Mutating a nanobody against a Paenibacillus BsuPI domain protein

Target, an intracellular proteinase inhibitor BsuPI domain-containing protein from Paenibacillus (possibly a single domain of it): MPKYTHANSANEGTFTPFLITDKEVVLTSVIAMHVSPGNRIILQMEVGWEKPMNWDMGEIEIVLRKDAPDGPVVYWTLESCFVSAHTIVEQVEIGENPVHVYYLSVLSSEHRAIIVGPYLLKCTVME

Starting binder, a 113-residue nanobody: QVQLQESGGGLVQAGGSLRLSCAASGNISSNDPMGWYRQAPGKEREFVAAILSDGDADYADSVKGRFTISRDNAKNTVYLQMNSLKPEDTAVYYCASYLFYYWGQGTQVTVSS

Numbering is sequential along each chain, with no antibody scheme applied. All structures and effects here are computed, and none is confirmed by experiment.

The site is a largely hydrophobic strand surface that includes target Y4, I31, M33, V99, V101 and Y103, bordered by loops carrying H34, A68 and P69. At the start, binder P33 in CDR1 rests on target I31, and framework F47 on target V99. CDR2 covers target Y4, M33 and H34, while CDR3 reaches from target I31 to the A68–P69 loop. Each variant is built on and compared with the reference, the best design so far.

Variant 1. M34S, L52A, Y98W and Y101A are made together. Binder M34 has no steady target contact, L52 touches target Y4 and M33, Y98 meets target I31, V101 and Y103, and Y101 lies against target A68 and P69. Predicted affinity annotation: a steep decline from the reference, which remains the starting design. No reliable bound arrangement emerges, so contacts cannot show which mutation is responsible.

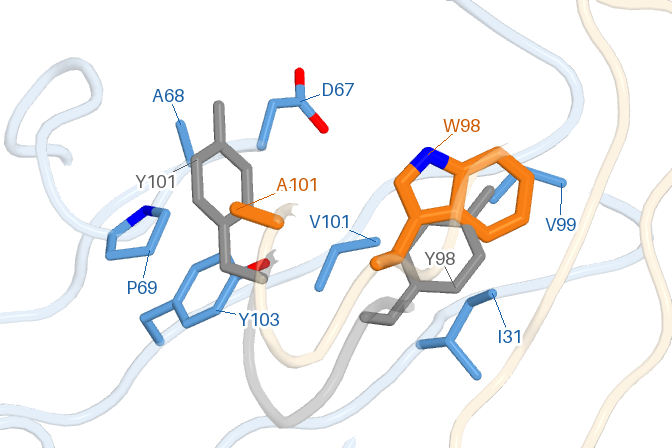
Binder Y98W and Y101A near target I31, A68, P69 and V101, with old side chains gray, new ones orange and target residues blue. These views use one predicted model apiece and draw its polar contacts as dashes; some don't hold up in repeat predictions, and the text doesn't count them.

Variant 2. L99F changes a CDR3 leucine that only grazes target S29 and Y103. As a result, predicted affinity increases greatly, and this variant becomes the reference. F99 nestles against target H6, S29, V30, I31 and V101. Elsewhere, binder L52 picks up target I31, and binder D58 loses its hydrogen bond to the target H34 backbone. The broad ring probably fills a patch of strand surface that leucine leaves underused.

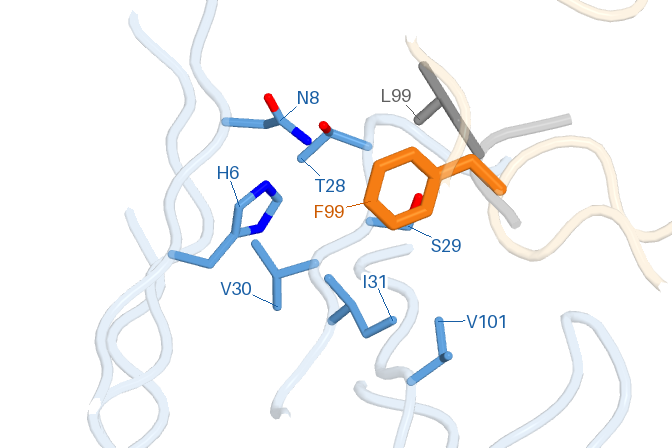
Binder L99F with target H6, S29, V30, I31 and V101.

Variant 3. Y98L replaces the neighboring tyrosine, which now touches target I31, V99 and V101 and hydrogen-bonds through its backbone to target Y103. Looking at Y98L, the computed binding verdict is strongly favorable, and the mutation is carried forward. L98 keeps only V101 and the backbone bond. CDR2 contacts shift too: A50 gains target V99 and D58 regains the target H34 backbone, while L52 loses target Y4 and D56 loses target M33. The smaller side chain may let the whole binder settle better, despite touching less itself.

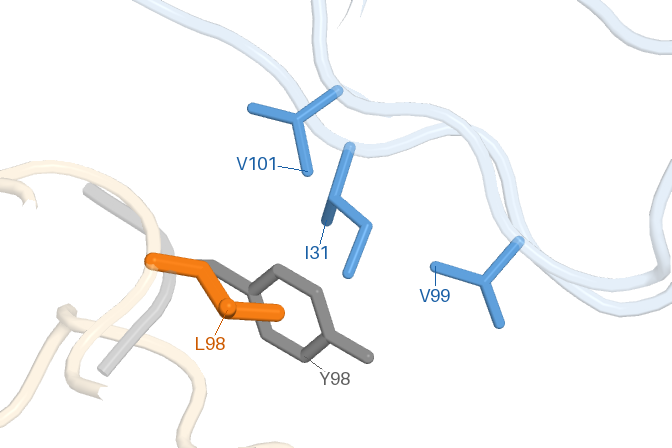
Binder Y98L with target I31, V99 and V101.

Variant 4. D58S shortens a CDR2 aspartate that lies against target H34 and hydrogen-bonds to its side chain and backbone. The D58S variant roughly keeps its predicted affinity, and the reference stays. S58 trades those contacts for one with target M33, suggesting that neither the charge nor the aspartate's hydrogen bonds are essential.

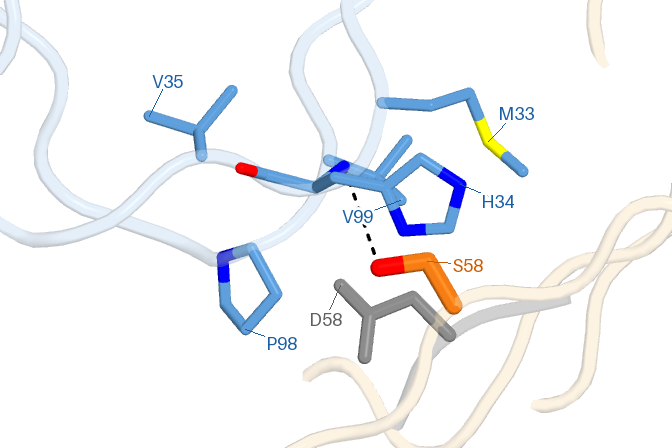
Binder D58S with target M33, H34 and V99.

Variant 5. L52N puts an amide in place of the CDR2 leucine covering target I31 and M33. Once it is made, the modelled interaction is about as strong as in the reference, which is retained. N52 still touches M33 and forms a hydrogen bond to target Y4, which plausibly offsets the lost hydrophobic contact.

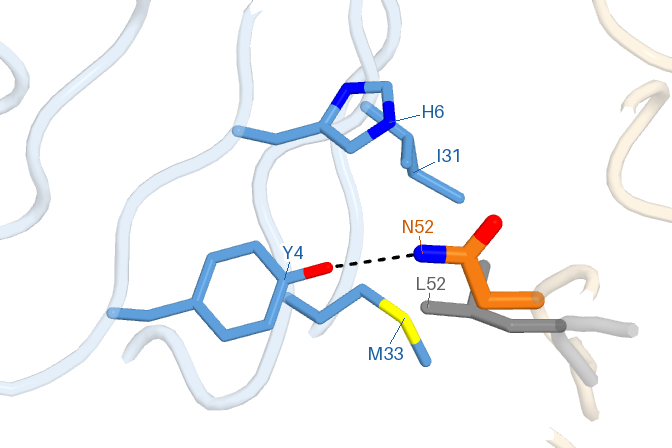
Binder L52N with target Y4, I31 and M33.

Variant 6. A50G, L52H, A57V and D58P all fall in CDR2. Beforehand, A50 touches target V99, L52 covers target I31 and M33, A57 skims target M33 and H34, and D58 bonds to H34. Predicted affinity annotation: a large decline, so the set is dropped. G50 and V57 make no steady contact, H52 keeps only M33, and P58 meets M33 and V99 without bonding to H34. Binder D56 also gains M33. Proline and glycine may disturb the local backbone, but no single mutation can be blamed.

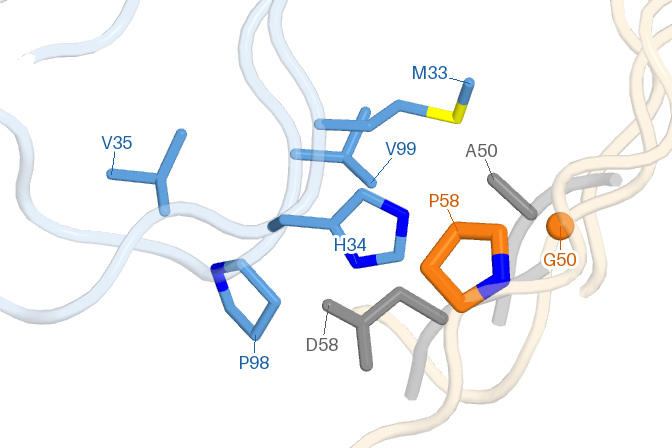
Binder D58P and A50G with target M33, H34 and V99.

Variant 7. P33E replaces the CDR1 proline resting on target I31. As a result, computed affinity decreases sharply, and proline stays. E33 keeps I31 and adds a hydrogen bond to target H6, but binder F99 loses target H6, S29 and V30. The longer, charged side chain seems to compete with the ring for this patch, gaining a hydrogen bond at the cost of more valuable packing.

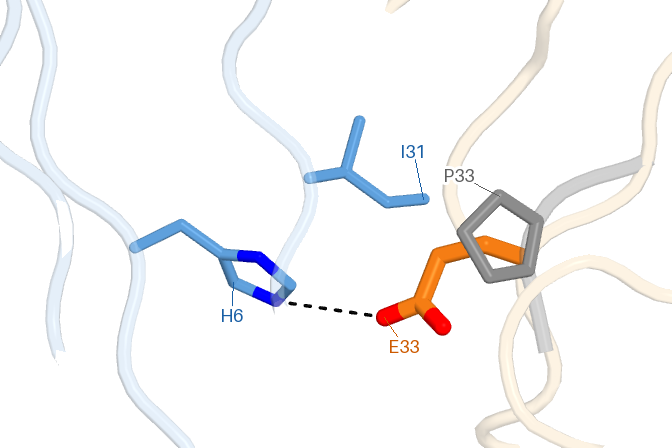
Binder P33E with target H6 and I31.

Variant 8. L98I swaps in an isomer of the leucine that touches target V101 and makes a backbone bond to target Y103. The predicted binding verdict is unfavorable, and leucine is kept. I98 preserves both contacts, yet binder F47 loses target P98 and binder A50 loses target V99. Branching closer to the backbone may tilt the binder away from that edge of the site.

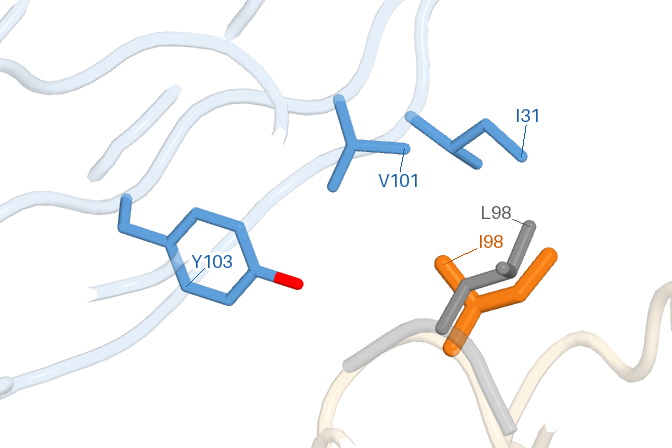
Binder L98I with target I31, V101 and Y103.

Variant 9. D58F places a ring where aspartate hydrogen-bonds to target H34. This variant loses much of its predicted affinity and is set aside. F58 contacts target M33, H34 and V99, but the aspartate's bonds are gone, as is the one from binder D56 to H34. Binder A50 and L52 also lose target V99 and I31, respectively. Since serine is tolerated here, crowding is a likelier cause than loss of charge.

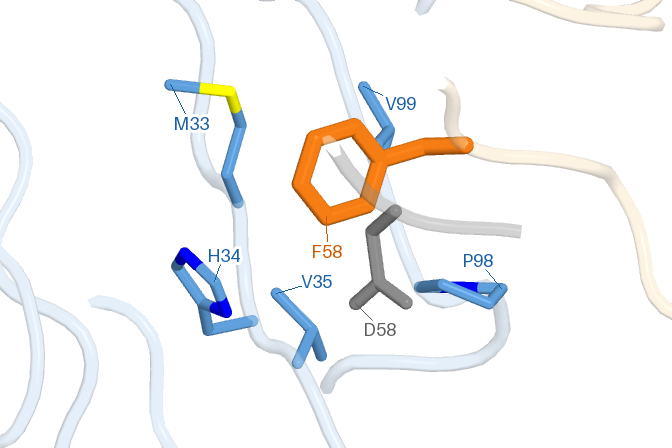
Binder D58F with target M33, H34 and V99.

Variant 10. Binder I28L, S29D and S30I, at CDR1 positions with no steady target contact, are combined with D58S at the aspartate bonded to target H34. Once these are made, the modelled interaction is strengthened, and all four enter the reference. S58 touches target M33 and bonds to the H34 backbone, binder A50 loses its hold on target V99, and the mutated CDR1 residues still make no lasting contact. D58S alone is neutral in variant 4, so the CDR1 mutations probably contribute, perhaps through loop shape. The contacts do not explain the gain.

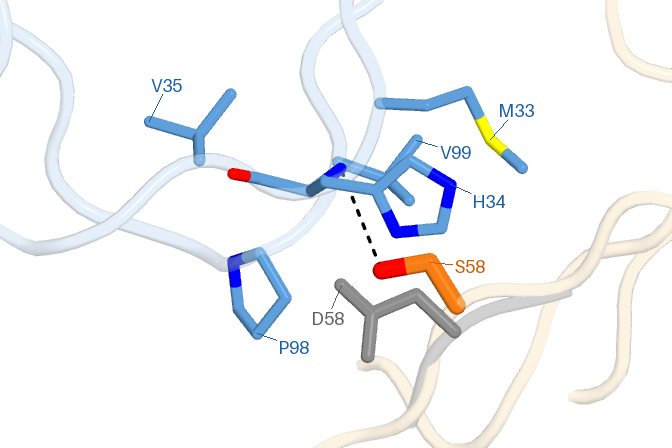
Binder D58S with target M33, H34, P98 and V99.

Variant 11. Y101F removes the hydroxyl from the CDR3 tyrosine lying against target A68 and P69. Predicted affinity annotation: no real departure from the reference, which keeps tyrosine. F101 touches the same residues, so the ring appears to matter more than the hydroxyl.

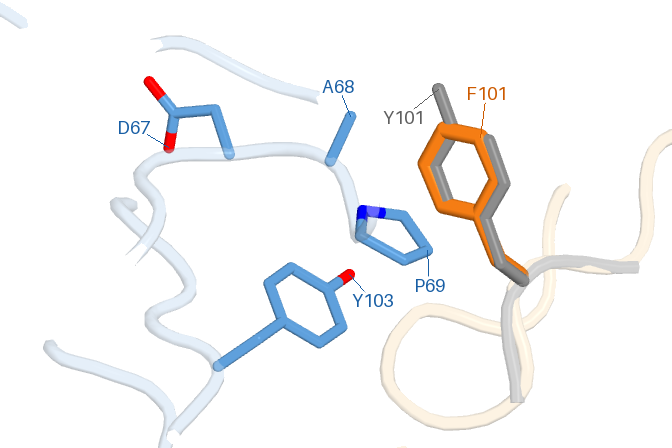
Binder Y101F with target D67, A68, P69 and Y103.

Variant 12. Y101I exchanges that same ring on target A68 and P69 for a branched aliphatic chain. As a result, expected affinity decreases, and the reference stands. I101 retains A68 but loses P69. Binder F99 gains a backbone bond to target Y103, while binder L52 and D56 pack less against target I31 and H34, respectively. Aromatic faces often stack well on proline, which isoleucine probably cannot reproduce.

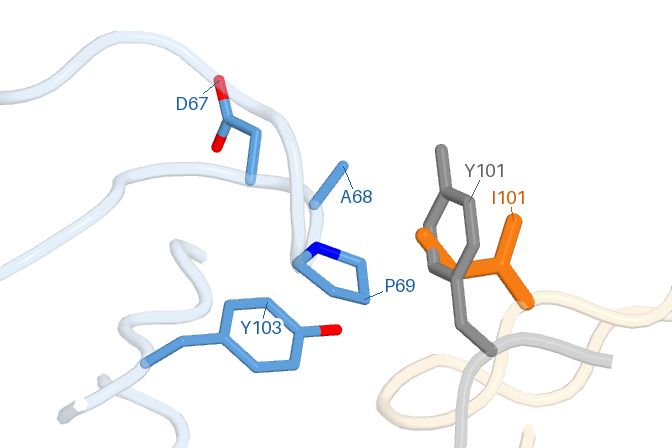
Binder Y101I with target A68, P69 and Y103.

Variant 13. A50E and Y59S in CDR2 accompany L98F and F99Y in CDR3. A50 only brushes target M33 and V99, and Y59 target P98, whereas L98 engages target V101 and Y103, and F99 fills the patch around target H6 and I31. The computed binding verdict is strongly unfavorable, and none is kept. The binder cannot be placed with confidence, so its new contacts are unknown. Renewed bulk at position 98 would fit the lesson of variant 3, but the cause is not isolated.

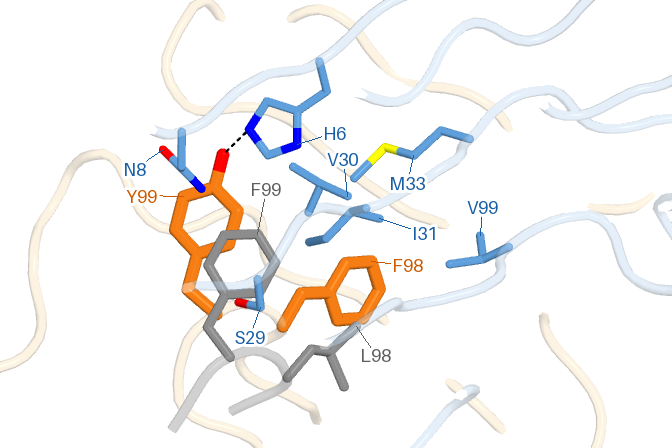
Binder F99Y and L98F with target H6, S29, V30, I31 and V99.

Variant 14. A57H, S58G, Y59M and Y101I are made together. A57 and Y59 sit at the fringe of the interface, S58 engages target M33 and H34, and Y101 covers target A68 and P69. The variant loses a great deal of predicted affinity and is discarded. H57 and M59 remain marginal, G58 lacks the bond to H34, I101 meets target P69 and Y103, and binder F47 loses target P98. Y101I is costly alone and likely explains part of the drop, with the CDR2 mutations adding to it.

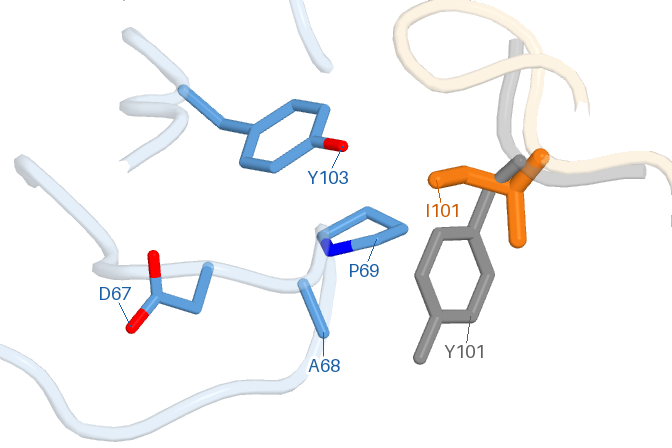
Binder Y101I with target D67, A68, P69 and Y103.

Variant 15. F99L restores the starting residue where phenylalanine touches target H6, S29, V30, I31 and V101. Once it is made, the predicted interaction is undermined, and F99 stays. Leucine now reaches most of that patch and makes a backbone bond to target S29, but neither it nor binder L98 holds target V101. As in variant 2, the ring seems to span this surface better.

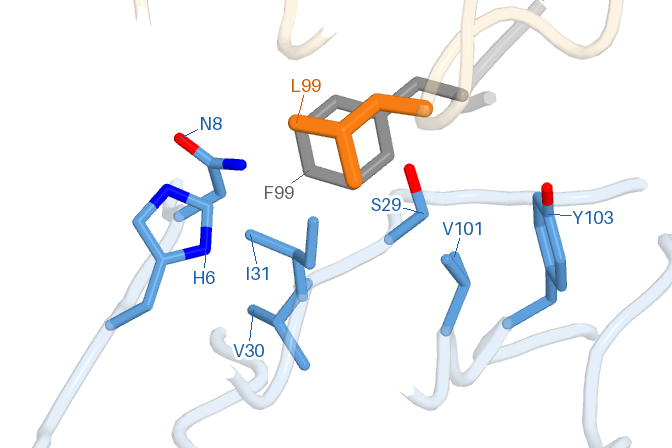
Binder F99L with target H6, S29, V30, I31 and V101.

Variant 16. Y101S puts a small polar residue in place of the tyrosine on target A68 and P69. Predicted affinity annotation: a decline from the reference, which is unchanged. S101 only grazes that loop and target Y103. Binder F99 gains a backbone bond to Y103, which apparently cannot make up for the missing ring.

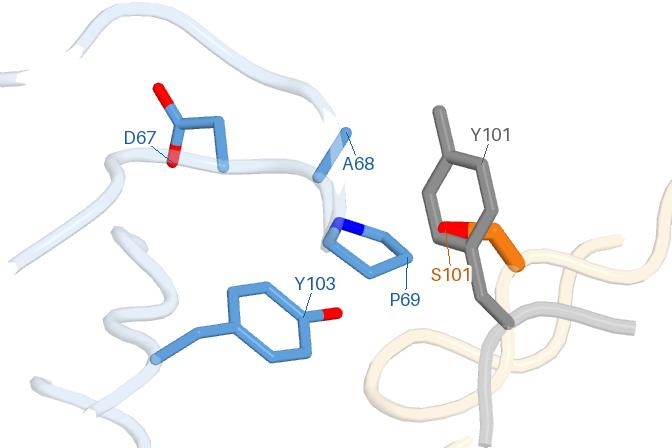
Binder Y101S with target A68, P69 and Y103.

The best design overall is variant 10, carrying I28L, S29D, S30I, D58S, Y98L and L99F. Its predicted binding is far better than that of the start, and its interface is modelled with confidence.

Final binder: QVQLQESGGGLVQAGGSLRLSCAASGNLDINDPMGWYRQAPGKEREFVAAILSDGDASYADSVKGRFTISRDNAKNTVYLQMNSLKPEDTAVYYCASLFFYYWGQGTQVTVSS

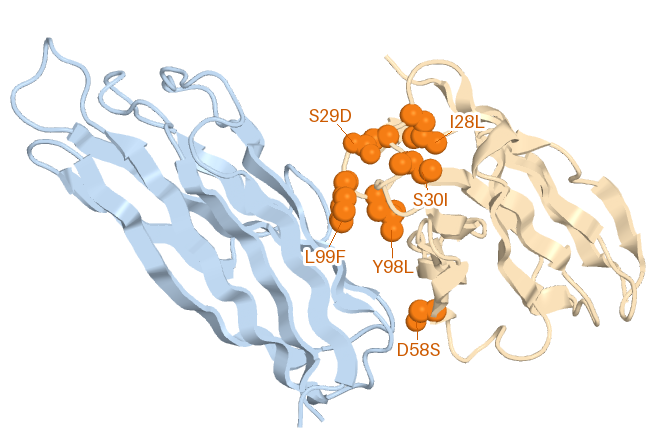
The whole final complex, with the target pale blue, the binder pale orange and side chains that differ from the start as orange spheres.

The predictions favor a binder whose CDR3 fits this surface with hydrophobic side chains of particular shapes. Phenylalanine at binder position 99 spans target H6, S29, V30, I31 and V101. Leucine at 98, on target V101 and backbone-bonded to target Y103, does better than tyrosine or isoleucine. At 101, an aromatic ring, either tyrosine or phenylalanine, suits target A68 and P69.

Around this core, binder P33 rests on target I31, F47 on target P98 and V99, and D56 hydrogen-bonds to target H34, though the last two are never mutated. Binder position 58 favors a small polar residue such as serine or aspartate, and 52 accepts leucine or asparagine. CDR1 positions 28 to 30 may help without steady contact. The predictions argue against glutamate at 33, a bulky ring at 58 and loss of the ring at 99 or 101, and more broadly against gaining a local contact that displaces neighboring ones.